The target is an ABC transporter ATP-binding protein from Candidatus Hydrogenedentes.

Target sequence: MIQFKNVSKEYKRGRETVCALTEVSFQVPKGNMALLCGASGSGKTTLINLCAGLASPSNGEIHVGGNPVHAMRQAERAAMRAQGVAVVFQLFHLSPYLTALENVLLPSLVVSVPDAKERALQLIEQLGVTHRIGHRPGEMSAGERQRCALARALLAQPKVILADEPTGNLDDESATLVLEMLNSCRAAGATILLVSHHAAESVKPDMVFRLQKGRLAGMQAKNGAPL

Starting minibinder sequence: MKLTKEEKELLQAMKDAGLPKSLRDAVRRLFLTSDPDEQIELAQQIAKLMEKTPNVNSKIVKALIKLVGKSHPQFNGIGIAELMFDKPYASNQ

A model of the two together, with the target as the first chain:
Amino acid sequence: MIQFKNVSKEYKRGRETVCALTEVSFQVPKGNMALLCGASGSGKTTLINLCAGLASPSNGEIHVGGNPVHAMRQAERAAMRAQGVAVVFQLFHLSPYLTALENVLLPSLVVSVPDAKERALQLIEQLGVTHRIGHRPGEMSAGERQRCALARALLAQPKVILADEPTGNLDDESATLVLEMLNSCRAAGATILLVSHHAAESVKPDMVFRLQKGRLAGMQAKNGAPL
Amino acid sequence: MKLTKEEKELLQAMKDAGLPKSLRDAVRRLFLTSDPDEQIELAQQIAKLMEKTPNVNSKIVKALIKLVGKSHPQFNGIGIAELMFDKPYASNQ
Repeated sequence: MIQFKNVSKEYKRGRETVCALTEVSFQVPKGNMALLCGASGSGKTTLINLCAGLASPSNGEIHVGGNPVHAMRQAERAAMRAQGVAVVFQLFHLSPYLTALENVLLPSLVVSVPDAKERALQLIEQLGVTHRIGHRPGEMSAGERQRCALARALLAQPKVILADEPTGNLDDESATLVLEMLNSCRAAGATILLVSHHAAESVKPDMVFRLQKGRLAGMQAKNGAPL
Repeated sequence: MKLTKEEKELLQAMKDAGLPKSLRDAVRRLFLTSDPDEQIELAQQIAKLMEKTPNVNSKIVKALIKLVGKSHPQFNGIGIAELMFDKPYASNQ
């Protein structure tokens, strides 16, 4: 479950205050996928960062997977991400010293993951990067690195997935693999907040949220009903 | 304030591999500091030093990530790469 209650976020830019989000309220029920839409600069990345605990709200309350993120210290936020809240950005850093397989397995060094190697190989295969298992990031395309970073994020079977344009550097076939993987995670009970420019028909979300100039401009359920 | 047995073994393995004292000292300080801001700064410094160090291998990197994750939970999980090996990469545009 993801919940925002009257969330605002302001940034200082020189002498000006930029209101990235203003009084945003919504929720994504457990096991649901929400597609977040909006023009560039509407606040989507800020919203994802707040949800992930990578930034703190200026006002309001944020709950993610039962965690009161708005009140948590940085160490608690990092533990939350390690234990069940995965973040996937369009640009993702893989460790340049590790192979693709070693990168995907990194979470298993710090949290218990049953059958981690078997699961890592399965994720790599489903995301179409088996041919890169022994390669380092410098030997891989940006799209291949992005798919490996997604596999890493999914290794510990996160309860919440926050994805910001996870298909942005991918051709149509690779983008389909990523979306199918996210749908499989939802079917397994994950709660997903997805930013993507793909049409809702391709993503098939349970709900659609629209941001405009930092404010929530519309909310629709799967059946098109207002929320 | 005291290094664990595994932390000492990693530092010795780094010395045996010929890694520079500046890198080994930064890692030692990372294990010993309780200041969260210093921990982040040291992790970034270590990443920069490793880029300039030809002898860094995957065994050392994995041991470092594991031990830092145990000592400083804010570095565990998917955040280890983001905090240890640079900011989220926006310059790949």

All structures, and all verdicts on whether binding rose, fell or held steady, came from computation rather than measurement.

The first design, N76K/G77D, was predicted to strengthen binding greatly. In this binder loop, G77 had only grazed the target's A82 and V110, whereas D77 packed against A78 and formed a salt bridge with R81. K76 loosened the hold N76 had on target A82 and V110, while binder K66 gained contact with target L109. The new charge pair plausibly drove the gain, though neither substitution was tested alone. This design became the reference, the running best on which further substitutions were made.

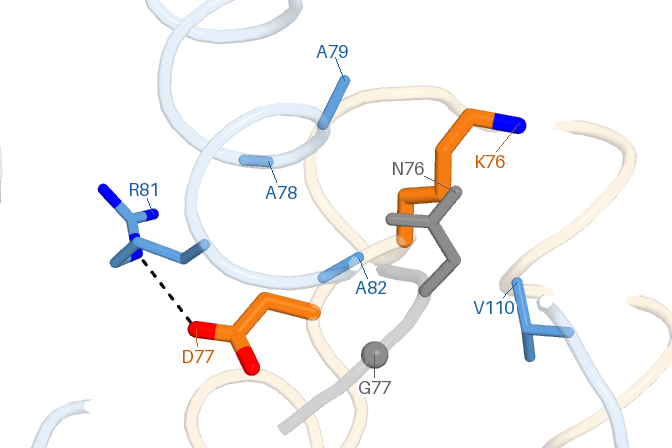
N76K/G77D near target A78, R81, A82 and V110, with old side chains in gray, new ones in orange and target residues in blue. Here and below, any dashes link polar atoms that lie close in one sampled model; a bond that most other predictions lack is treated as absent in the text.

With K76N/L83V/D86N, predicted affinity fell. The restored N76 touched the target only lightly, and position 83 in helix 5 made no steady contact as either residue. Loop residue N86 hydrogen-bonded to the backbone of target H93, which D86 had merely brushed. However, the binder shifted: its D77 picked up target A82, and its K66 lost target L109. No single substitution could be blamed.

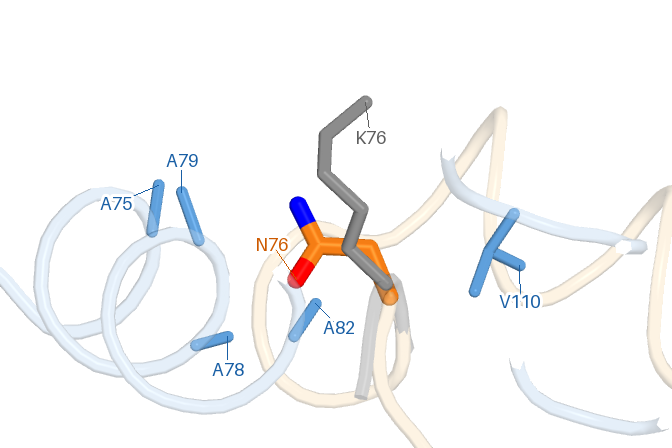
K76N beside target A75, A78, A79, A82 and V110.

F85Y, in helix 5, was predicted to impair binding. F85 had no steady contact in the reference, while the tyrosine lay along the target loop from H93 to P96 and hydrogen-bonded to S95. These added contacts did not explain the loss.

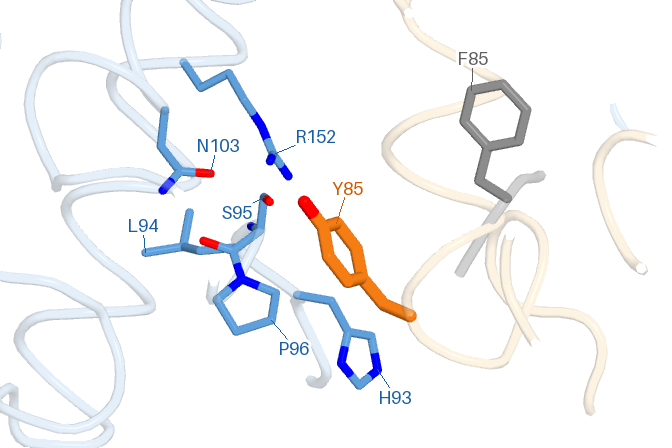
F85Y near target H93 to P96, with the old binder laid onto the new pose.

D77N/I78V brought a large predicted loss, and the binder could not be placed reliably on the target. In the reference, loop residues D77 and I78 had paired with target R81 and packed against target L106, respectively. Asparagine lacks the charge for a salt bridge and valine has a shorter reach, so either could have contributed.

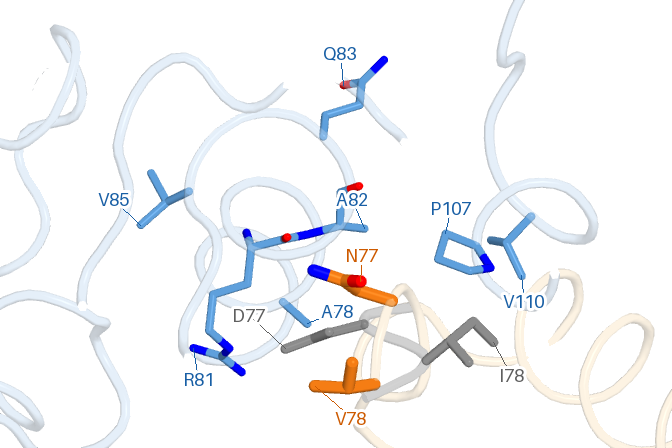
D77N/I78V laid onto the reference pose, near target A78, R81, A82, P107 and V110.

Predicted affinity dropped sharply with Q74S/E82N, and the binding mode became uncertain. The binder's loop residue Q74 had skimmed the target's Q74, A75 and A78, and its E82, in helix 5, had lightly touched target H93, L94 and R152. Such faint contacts explained little, although removing a negative charge near R152 may have mattered.

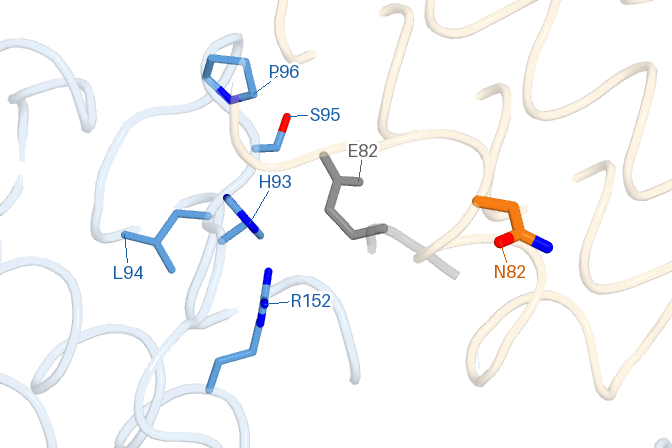
E82N laid onto the reference pose, near target H93, L94, S95 and R152.

V56S/S58I was predicted to be very damaging and yielded no dependable model of the complex. The binder's loop residue V56 had rested against target Y97, with S58 of helix 4 just reaching target Y97, L98 and E102. Serine at 56 may have given up useful nonpolar contact, or the branched isoleucine may have crowded position 58.

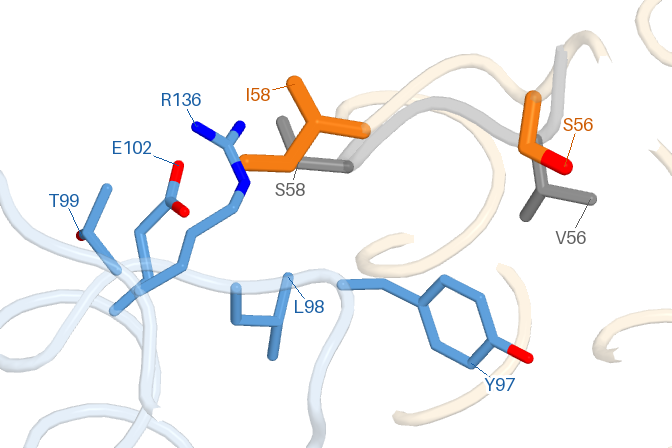
V56S/S58I laid onto the reference pose, near target Y97, L98 and E102.

S58A/I78L/A81V produced a predicted gain. A58 kept the light contacts of the serine, L78 extended the packing on target L106 to P107, and V81 in helix 5 came within reach of target H93, S95, L106 and R152, where alanine had no steady contact. As the binder shifted, its D77 packed on target A82, its E82 hydrogen-bonded to H93, and its Y89 to the L94 backbone. Better nonpolar fit around L106 was a plausible cause, but the credit could not be divided. All three substitutions entered the reference.

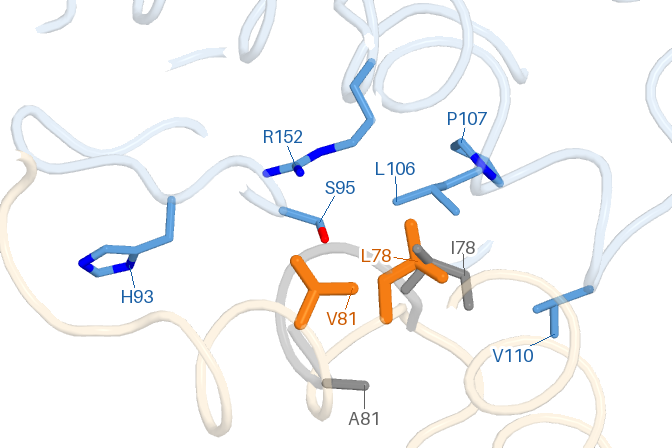
I78L/A81V near target H93, S95, L106, P107, V110 and R152.

For K62M/V68A/G69A, all in helix 4, predicted affinity fell steeply. M62 still packed against target L98 and L109 but could not keep the lysine's salt bridge to E102. Position 68 had no steady contact before or after, and A69 packed on target V110, which glycine had only grazed. Binder E51 gained a backbone hydrogen bond with target Y97, but binder K76, D77 and E82 lost contacts with target A79, A82 and H93, respectively. The missing salt bridge was a likely contributor, and the smaller A68 may have disturbed the binder's own packing.

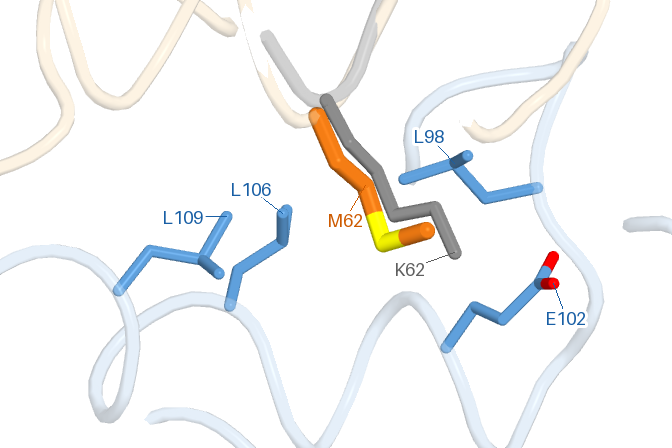
K62M among target L98, E102, L106 and L109.

S91K was predicted to be tolerated, leaving binding about the same. Neither side chain at this loop position engaged the target steadily, and the substitution was not kept.

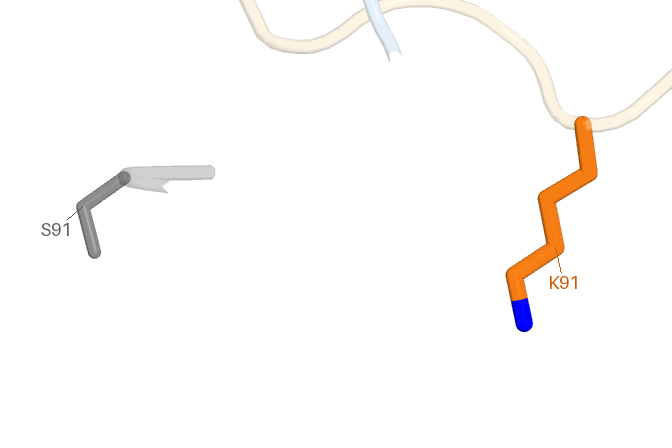
S91K, with the old binder laid onto the new pose and no target residue close enough to draw.

K2S/F85Y/N92R was predicted to weaken binding. Loop position 2 had no steady contact either way, and R92 gave up the faint touch of N92 on target G138. In the current reference F85 packed against target S95, P96 and Y97, and tyrosine did the same, so the contacts offered no clear cause.

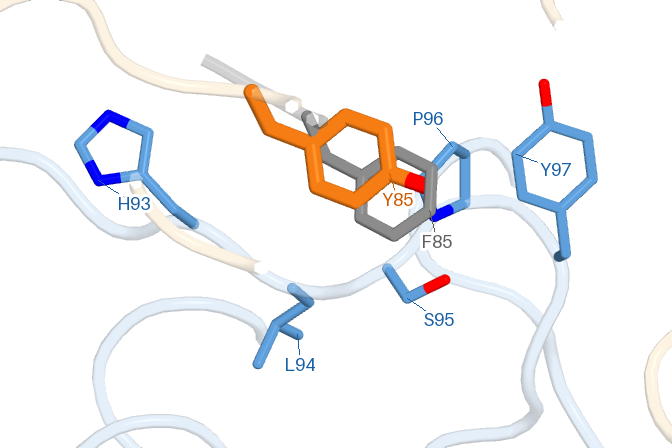
F85Y, from K2S/F85Y/N92R, against target H93 to Y97.

A predicted loss followed from K62M/F85Y. Y85 retained the phenylalanine's partners. M62 packed against target L98, E102 and L109, but a neutral side chain beside E102 again replaced a charge pair, which may have been part of the cost.

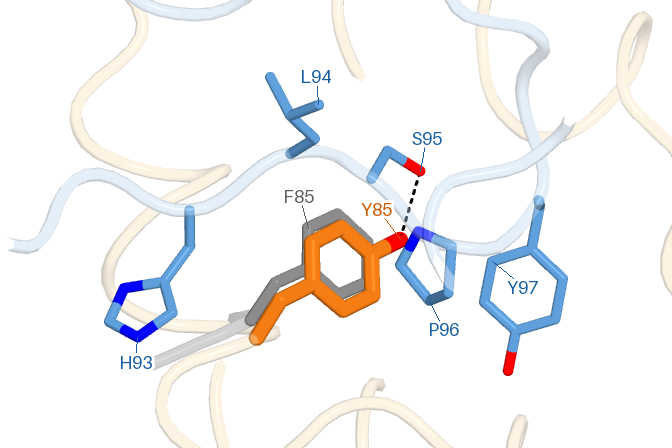
F85Y, from K62M/F85Y, against target H93 to Y97.

F85Y/N92R was predicted to impair binding. Y85 remained on target S95, P96 and Y97, and R92 traded the asparagine's light contact with target G138 for packing on P96. That new contact brought no net benefit.

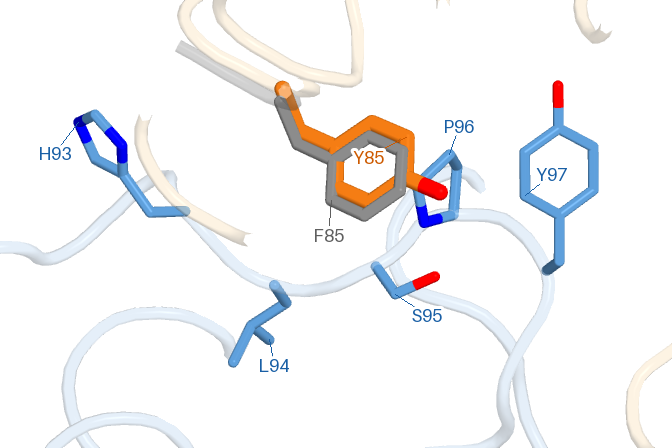
F85Y, from F85Y/N92R, against target H93 to Y97.

When F85Y was made alone in this reference, predicted affinity fell. The ring kept its packing on target S95, P96 and Y97, and a hydrogen bond to S95 was added. Every design with Y85 had fared worse than its reference, suggesting that the hydroxyl cost more in lost hydration or fit than hydrogen bonding could repay.

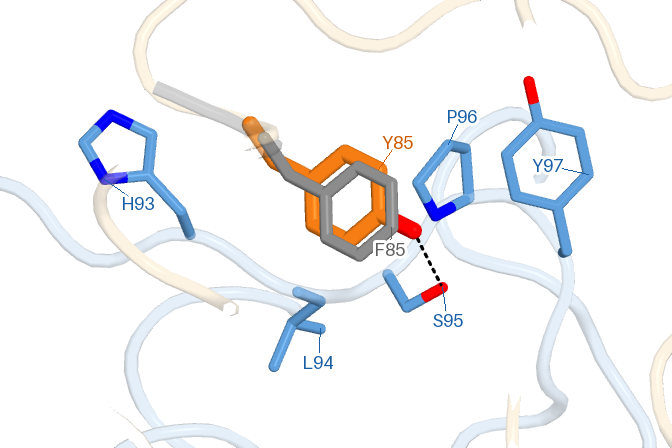
F85Y alone, against target H93 to Y97.

N92R alone left predicted affinity essentially unchanged. The slight contact with target G138 disappeared, and the arginine found no steady partner. This pointed to F85Y as the likelier liability in the designs that combined them. N92 was retained.

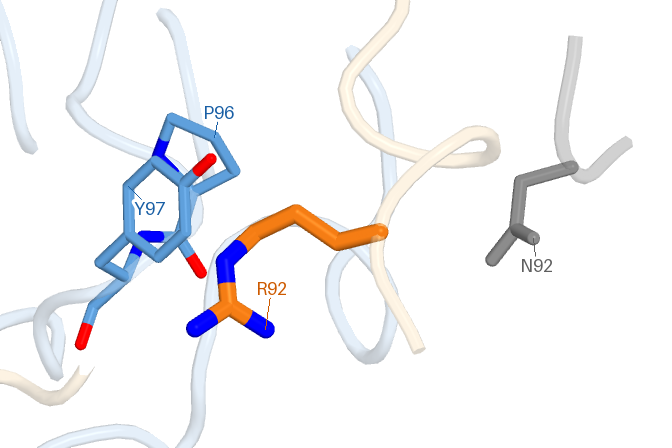
N92R near target P96 and Y97, with the old binder laid onto the new pose.

G69A alone was predicted to improve binding. Its added methyl group turned a glancing contact with target V110 into packing, and alanine also generally suits a helix better than glycine. Binder L78 reached V110 too, K76 packed on target A78, and D86 hydrogen-bonded to target H93, although Y89 lost contact with target P137. The earlier loss with K62M/V68A/G69A therefore probably arose from its other substitutions. G69A was kept.

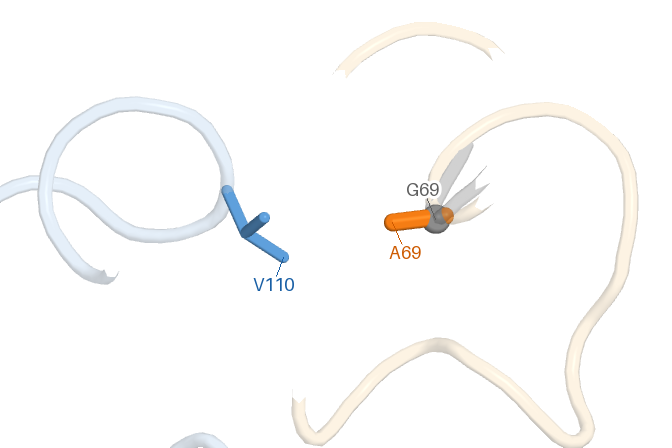
G69A beside target V110.

The best design overall carried S58A/G69A/N76K/G77D/I78L/A81V. It was predicted to bind far more strongly than the starting design, and its interface was modelled with confidence.

Final sequence: MKLTKEEKELLQAMKDAGLPKSLRDAVRRLFLTSDPDEQIELAQQIAKLMEKTPNVNAKIVKALIKLVAKSHPQFKDLGIVELMFDKPYASNQ

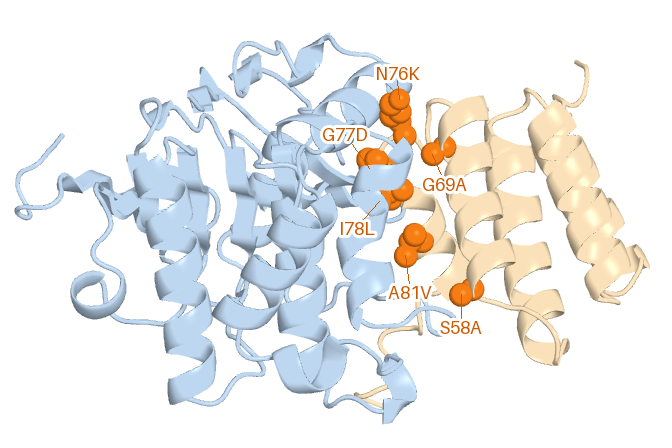
The final complex, with the target in pale blue, the binder in pale orange and side chains that differ from the start as orange spheres.

Overall, the predictions favored nonpolar packing flanked by complementary charges. The target's helical patch of L106, P107, L109 and V110 suited binder I65, L78 and a small alanine at 69, with K66 lying against L109. The target loop from S95 to L98 was covered by binder M50, V56, V61 and F85. Binder K62, D77 and E82 formed salt bridges with target E102, R81 and R152, respectively, while binder E82 and D86 hydrogen-bonded to target H93.

The predictions argued against tyrosine at binder position 85 and against the V56S/S58I pair. They also disfavored every design that removed the charge at 62, 77 or 82, although those substitutions always came with others. Positive charges added at peripheral positions 91 and 92 offered no predicted advantage.